# Tuning a minibinder against a Micrococcus protein

The target is a phosphotyrosine protein phosphatase I domain-containing protein from Micrococcus.

Target sequence: MDRQKQATAPSATARVPRVLFVCVQNAGRSQLAAMFLQQLGGRLVHVDSAGSRPAEAVHENVAQVMTEHGAEVEGLKPRALTDEKVRSADYVITMGCGDDCPVFEHVHYEDWPVGDPDEADWQALERIVEDIERRVADFWDRIRR

Starting binder sequence: QPFVFTEEAIERMIERYRRLRRENPGGSPRAARALARMMRVLAYRGDEESRRILARLLAALRQ

The two are predicted to dock like this:
Amino acid sequence: MDRQKQATAPSATARVPRVLFVCVQNAGRSQLAAMFLQQLGGRLVHVDSAGSRPAEAVHENVAQVMTEHGAEVEGLKPRALTDEKVRSADYVITMGCGDDCPVFEHVHYEDWPVGDPDEADWQALERIVEDIERRVADFWDRIRR
Amino acid sequence: QPFVFTEEAIERMIERYRRLRRENPGGSPRAARALARMMRVLAYRGDEESRRILARLLAALRQ
């Protein structure tokens, strides 16, 4: 069955790219990036996120921003990074999580030096969010073709 | 996926925007920027569902 158009709709013949965002806690940076990319790419991208040391919950300030951008945050919980998540990805984007990410030859790796939103005031948080959104848009433009 | 634009998420966002507009007659710049971004994303995607959601958001802004 033909789906709603998402540009060229390659889902019938081509593999949808799989993107994993990784930060330390999976409570800020990687959650924001995952939200922005999934919203932008829709069914043309598979997005996941994880933390090298996951927190108990998404940061309250981050959850508020995500809600403002139309995301469902109730029940959203940080998840641990695993070898299987990395092995299953086409792209792994690290956002300040150190050296715990395993390396597989088929995976494309990038590191985004973005600010940490934990305990950021609203002005600093807004700048971090804008930086992440811009990086996501540029990344999507690079991979969607 | 919690990050797709579901009917429930869109309804909550519309309700939240209407509440903020009532409580802040001068507007909320952060909320306005988030809504503007979402409308740009929906327009970019351009599929039937995105166009329907965008129409609902535009109608909500007129109230």

Every structure here is a computed model of the binder with its target, and every outcome is predicted rather than measured.

## 1. R30I and R37E

On the binder's second helix, R30 forms a salt bridge with target E68 and leans on W122. Binder R37 pairs with target E133, hydrogen bonds to Q39 and H69, and touches F36. What happens when they become isoleucine and glutamate?

Result: A large predicted loss against the starting design, which remains the baseline. The variant has no reliable placement on the target. Removing two positive charges and putting an acid near target E133 probably makes a poor electrostatic match.

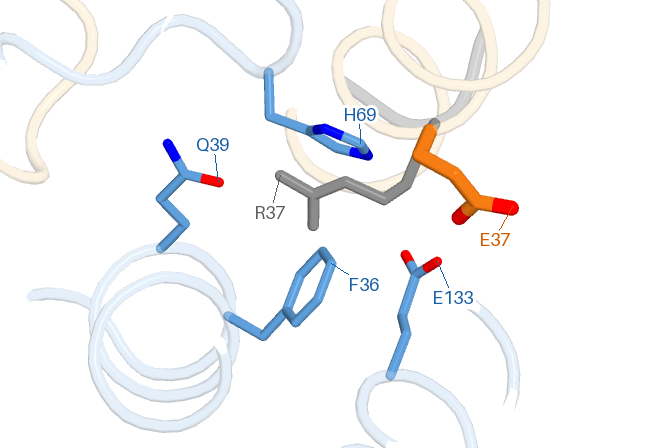
R37E near target F36, Q39, H69 and E133, with the old side chain gray, the new one orange and target residues blue. Throughout, dashed lines are the polar contacts of just the one model drawn; the text counts only contacts that most of the models share.

## 2. R33Y, R37E and Y44F

Binder R33 forms a salt bridge with target E126, while binder Y44 touches target L40 and hydrogen bonds to W140. How does mutating both alongside R37E play out?

Result: Predicted binding is much weaker, with no dependable docking. The mutations remove the groups behind two salt bridges and the bond to target W140, and any could matter.

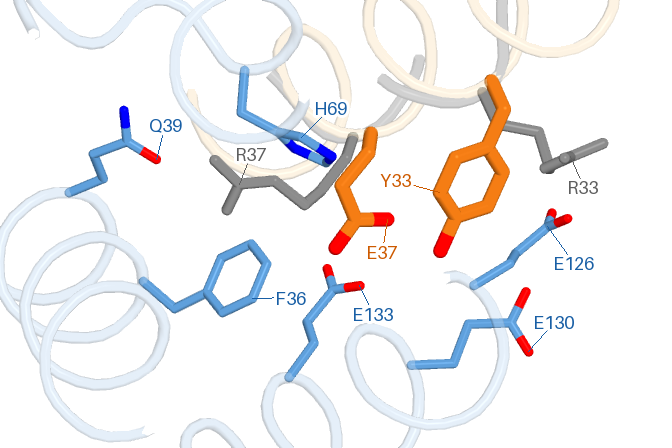
R37E and R33Y, laid onto the baseline pose, with target residues including H69, E126 and E133.

## 3. F5N, E8R and R37Q

F5, in the binder's opening loop, rests against target Q39, while binder E8 has no lasting contact. What if both change while R37 becomes a neutral glutamine?

Result: The variant is far inferior by the score. Binder Q37 hydrogen bonds to target E133 but loses the arginine's other partners, and neither N5 nor R8 engages steadily. The binder shifts, perhaps because the smaller side chains at 5 and 37 cover too little surface.

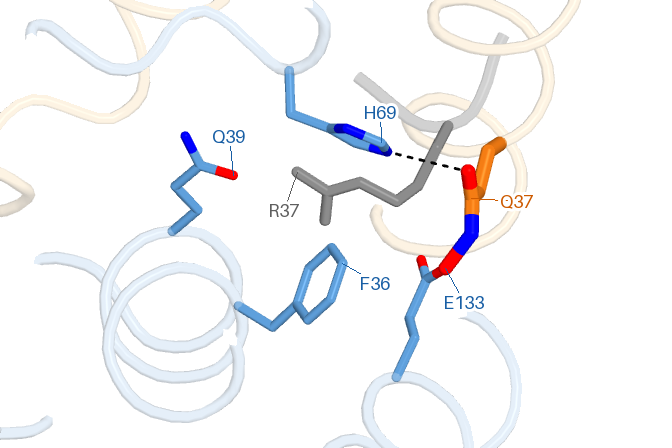
R37Q beside target F36, Q39, H69 and E133.

## 4. V4F, M13L and R45G

Binder V4 grazes target Q38, and binder M13 skims target E68 and G70. Binder R45 hydrogen bonds to the backbone of target Q39 and touches L40. What does replacing all three do?

Result: The predicted effect is strongly negative. F4 reaches target G42 and R43, and L13 meets target G70, but G45 holds nothing and the bond from Y44 to target W140 disappears. Glycine may also loosen the second helix.

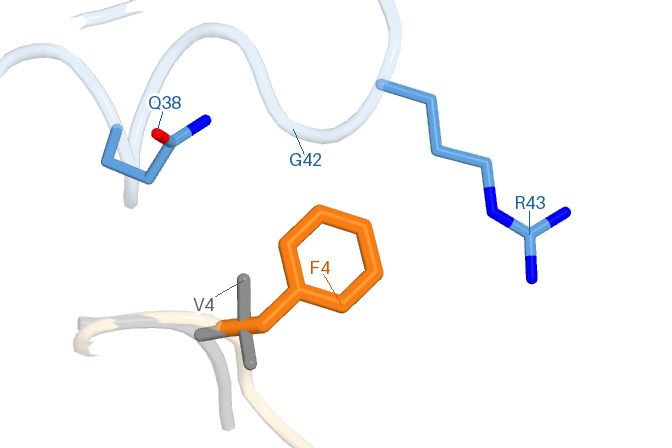
V4F with target Q38, G42 and R43.

## 5. R16F and A34P

Binder R16 lies against target E68, and binder A34 against target E68 and H69. How do phenylalanine and proline fare here?

Result: A predicted loss. Both keep those partners, but binder R30 no longer nestles against target E68. Proline may strain the helix, and phenylalanine gives up a positive charge beside an acid.

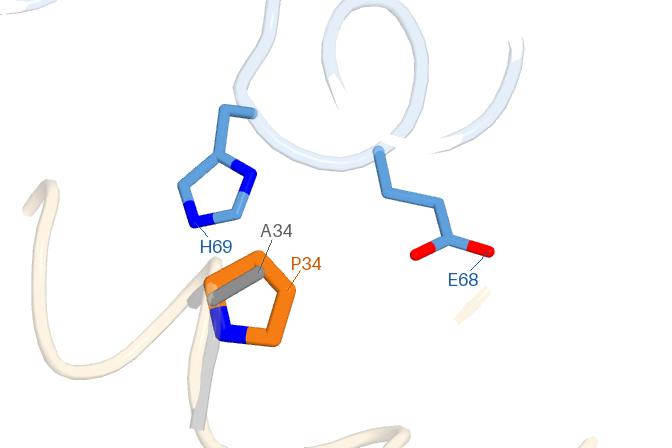
A34P next to target E68 and H69.

## 6. R30P, R37K and E48T

Binder R30 and R37 pair with target E68 and E133, while E48, on the binder's third helix, has no regular partner. What follows when they become proline, lysine and threonine?

Result: A large predicted loss, and the model cannot place the binder with confidence. Lysine keeps the charge but lacks arginine's flat, hydrogen-bonding tip, and proline may distort the helix. Their effects cannot be separated.

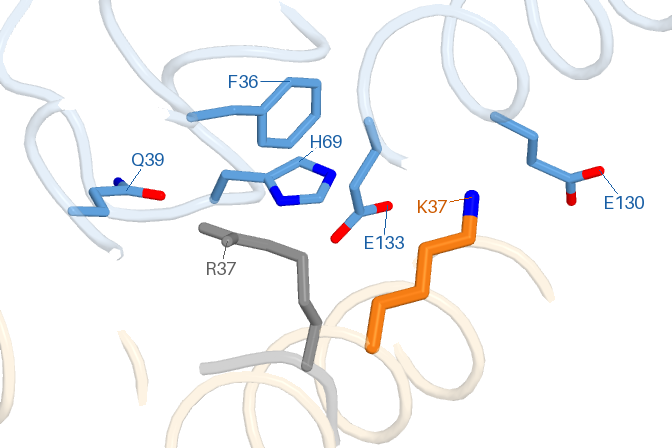
R37K among target F36, Q39, H69, E130 and E133.

## 7. F5E and E48D

What if binder F5, which covers target Q39, becomes an acid, while the unengaged E48 is shortened?

Result: Predicted binding is weaker. Neither new residue keeps contact with the target. Since E48D is conservative, losing the aromatic ring seems the likelier cause.

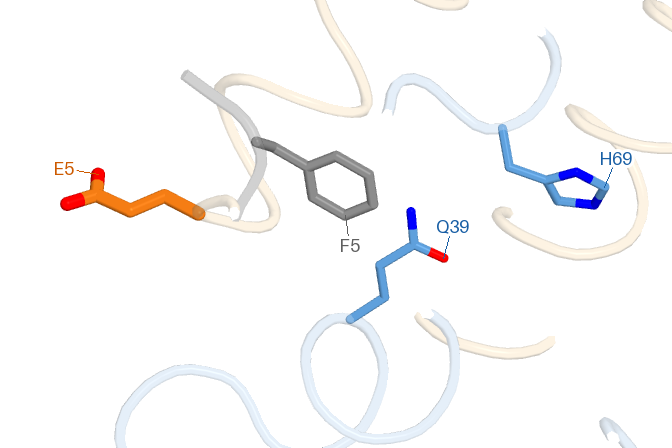
F5E near target Q39 and H69.

## 8. R33G and R45D

Binder R33 pairs with target E126, and binder R45 bonds to the backbone of target Q39. How does the second helix respond to glycine and aspartate?

Result: The variant is far inferior by the score and finds no convincing position. Glycine cannot form the salt bridge and aspartate's side chain cannot donate the hydrogen bond, so the helix plausibly loses two attachment points.

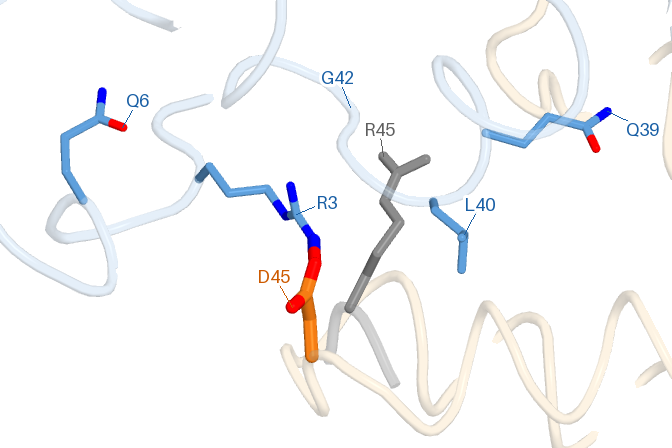
R45D with target residues including Q39, L40 and G42.

## 9. E7P and R37W

Binder E7, early in the first helix, makes no sustained contact, whereas R37 sits among target F36, Q39, H69 and E133. What do proline and tryptophan bring?

Result: A predicted gain, and this variant becomes the baseline. W37 gives up the salt bridge but still touches all those target residues, keeps a hydrogen bond to Q39 and adds L40. Elsewhere, binder A9, R33 and Y44 gain contact with target G70, E130 and R144, respectively. A broad ring with a hydrogen bond donor appears to suit this partly hydrophobic site, though P7 may contribute.

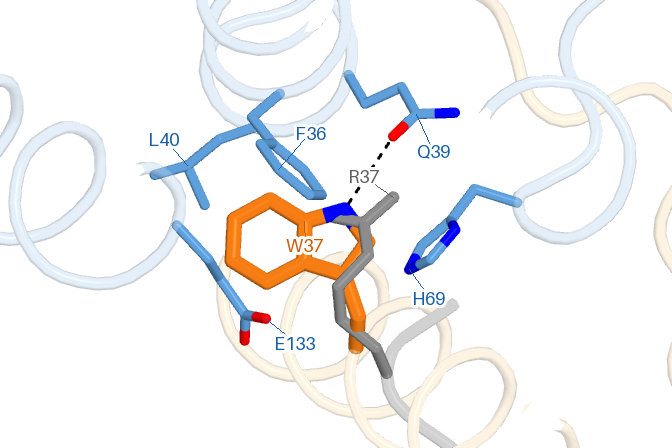
R37W among target F36, Q39, L40, H69 and E133.

## 10. F3Y, G26E and M38I

Binder F3 sits in a pocket formed by target A34, M35, Q38, M66, A71 and L76. Binder G26 and M38 have no stable partners. What comes of adding a hydroxyl to the ring and changing the other two?

Result: The predicted effect is negative. Y3 hydrogen bonds to target Q31 but loses A71 and L76, while I38 reaches target H69. Binder M13 slips off target H69 and binder R33 fits less closely against target E130, possibly offsetting the additions.

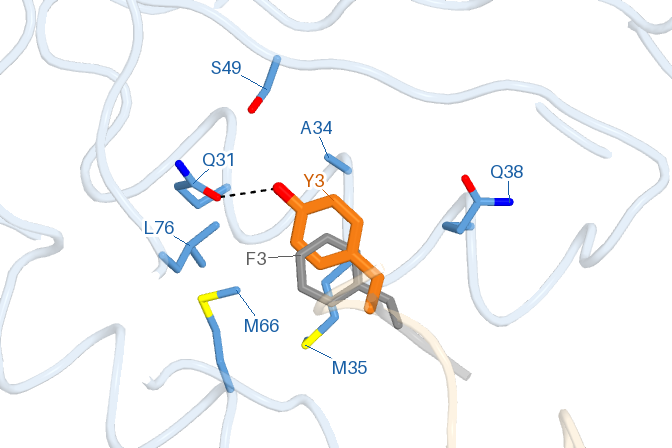
F3Y with target residues including Q31, M35, M66 and L76.

## 11. Q1N, F3Y and G26E

Binder Q1 only brushes target Q38, G42 and R43. What if Q1N accompanies F3Y and G26E in place of M38I?

Result: A predicted loss. N1 hydrogen bonds to target Q38, and Y3 to target Q31 and, through its backbone, Q39. The ring again leaves target A71 and L76, so extra hydrogen bonds may not always repay lost hydrophobic contact.

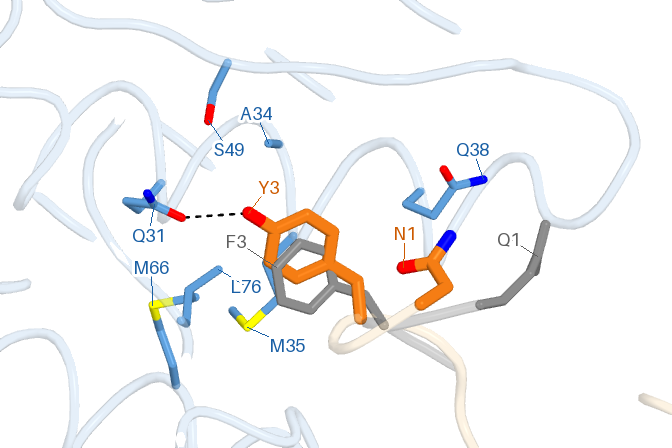
F3Y and Q1N with target residues including Q31, M35 and Q38.

## 12. R30K and R33M

In the baseline, binder R30 pairs with target E68, and binder R33 with target E126 and E130. How do lysine and methionine compare?

Result: Predicted binding is much weaker. K30 still touches target E68 and W122, and M33 meets target W122 and V129, but neither forms a salt bridge. Contact alone seems a poor substitute for charge pairing on this acidic surface.

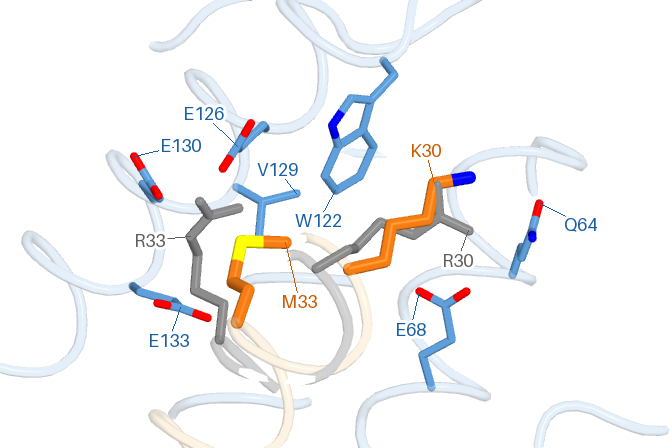
R33M and R30K with target residues including E68, W122, E126 and V129.

## 13. R30N, R40K and V41L

Binder R40 lightly touches target E133 and A137, and binder V41 sits against target Q39 and L40. What happens when conservative swaps there join an asparagine at 30?

Result: A large predicted loss, with no trustworthy bound arrangement. Short, neutral asparagine cannot reproduce the salt bridge to target E68, a plausible cause, although the other mutations may share the blame.

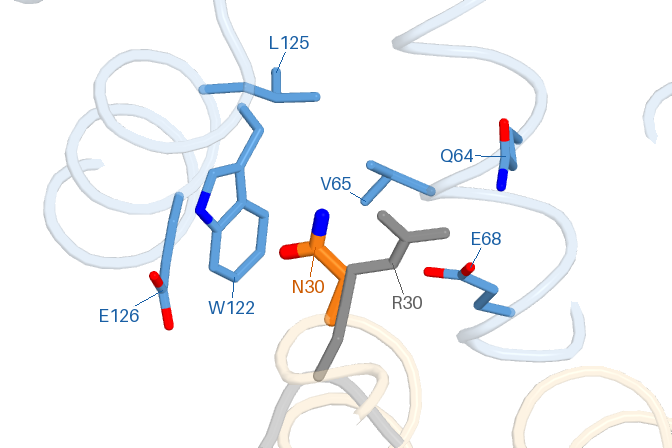
R30N with target residues including Q64, E68 and W122.

## 14. F3Y and F5L

Binder F3 fills the pocket around target M35, and binder F5 covers target Q39. What is the effect of changing both rings?

Result: The variant is inferior by the score. Y3 hydrogen bonds to target Q31 and S49 while losing A71 and L76, and L5 hardly reaches target Q39. The thinner contact at position 5 may be part of the cost.

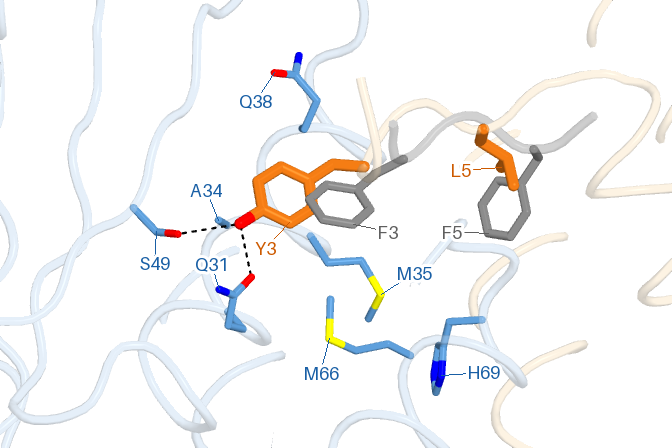
F3Y and F5L with target residues including Q31, S49 and H69.

## 15. F3S and R30H

What if serine replaces binder F3 in its pocket, while histidine replaces R30 beside target E68 and W122?

Result: The predicted effect is strongly negative. S3 has no persistent contact, H30 retains only target W122, and binder R16 loses a salt bridge to target E68. Vacating the pocket and losing charge pairs probably both hurt.

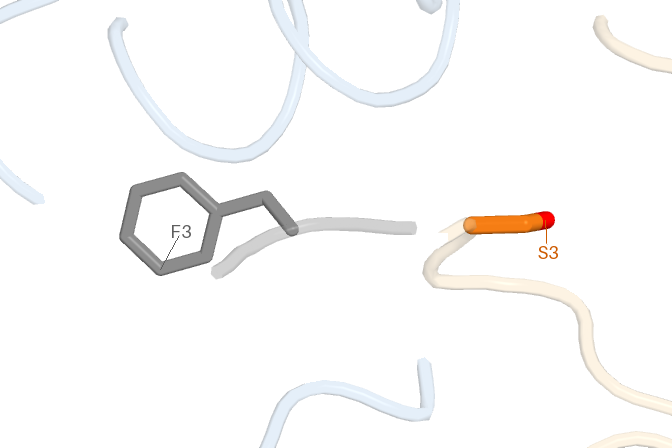
F3S, with the old binder laid onto the new pose and no target residue close enough to draw.

## 16. F3Y, V4M and M13A

Next to the pocket-filling F3, binder V4 now just skims target G70, while binder M13 lies against target H69 and G70. How does F3Y fare with a longer residue at 4 and a shorter one at 13?

Result: Predicted binding is stronger, and all three mutations enter the baseline. Y3 hydrogen bonds to target Q31, S49 and, through its backbone, Q39. M4 meets target Q38, and A13 meets target E68. Binder F5, R16 and L20 gain contact with target G70, T67 and E68, respectively.

The smaller A13 may let the first helix settle closer. Since F3Y also appears in three predicted losses, its companions probably make the difference.

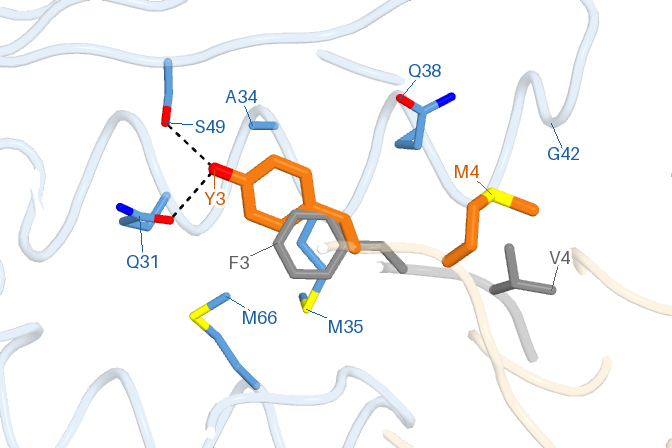
F3Y and V4M with target residues including Q31, Q38 and S49.

## 17. A9R, R30Y and R33L

Binder A9 touches target G70, while binder R30 and R33 pair with target E68 and E126. What if the first helix gains an arginine as the second gives up two?

Result: A large predicted loss. R9 forms a salt bridge with target E72. Y30 moves to target V65, L125 and E126 and bonds to the W122 backbone, while L33 lies against target V129, E130 and E133. The new charge pair apparently cannot compensate for those removed.

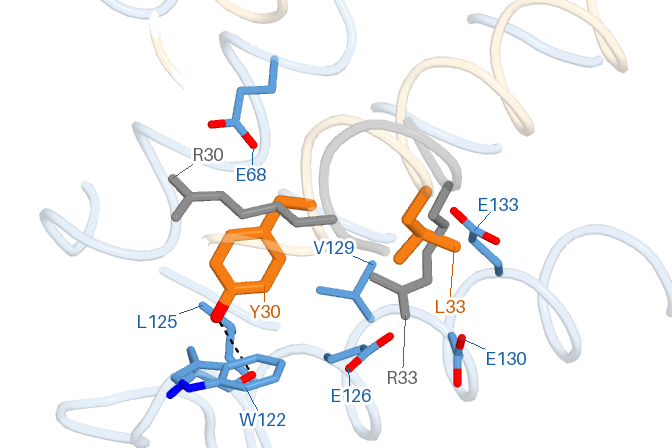
R30Y and R33L with target residues including E68, W122, E126 and E130.

## 18. M4Q and A9S

Binder M4 rests on target Q38, and binder A9 on target G70. What does making both polar do?

Result: The variant is superior by the score and is kept. Q4 makes only glancing contacts, while S9 hydrogen bonds to the backbone of target G70 and touches E72. That small hydroxyl is a plausible source of the gain, though neither mutation is tested alone.

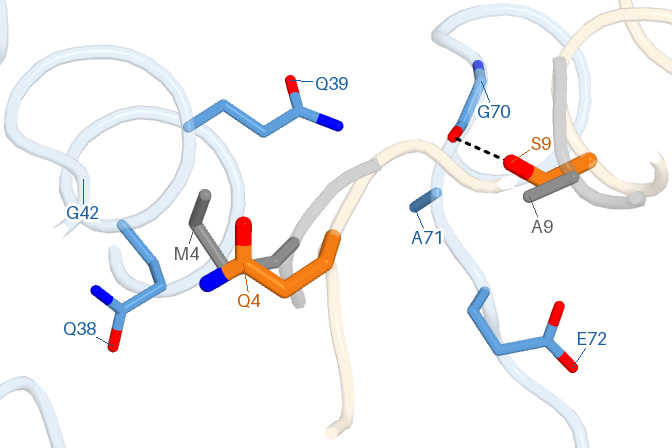
A9S and M4Q with target residues including Q38, G70 and E72.

## The final design

Variant 18 is the best overall, a large predicted gain over the start. It carries F3Y, V4Q, E7P, A9S, M13A and R37W.

Final binder sequence: QPYQFTPESIERAIERYRRLRRENPGGSPRAARALAWMMRVLAYRGDEESRRILARLLAALRQ

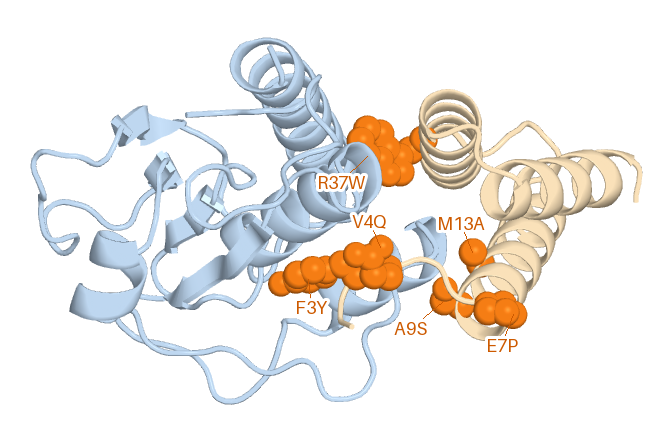
The final complex, with the target pale blue, the binder pale orange and side chains that differ from the start as orange spheres.

## What this target wants from a binder

Because every variant combines mutations, preferences at single positions are inferences. The predictions favor arginines at binder positions 30 and 33, facing target E68, E126 and E130. Every variant replacing either shows a large predicted loss. Binder R12, R16 and R40 extend this charge pairing to target E72, E68 and E133.

At binder position 37, they favor tryptophan, which spans target F36, L40 and H69 while bonding to Q39. Further along, binder V41 and Y44 cover target L40, with Y44 hydrogen bonding to target W140 and R45 to the target backbone at Q39.

Near the binder's N-terminus, the predictions favor aromatic rings at 3 and 5, with tyrosine's value at 3 depending on the accompanying mutations. The first helix does well with a small hydrogen bond donor at 9 and a small residue at 13.

They disfavor glutamate, glutamine or lysine at 37, removing either loop ring, and placing proline or glycine in the second helix. New contacts alone are a poor guide, since several variants add a hydrogen bond or salt bridge and still have weaker predicted binding.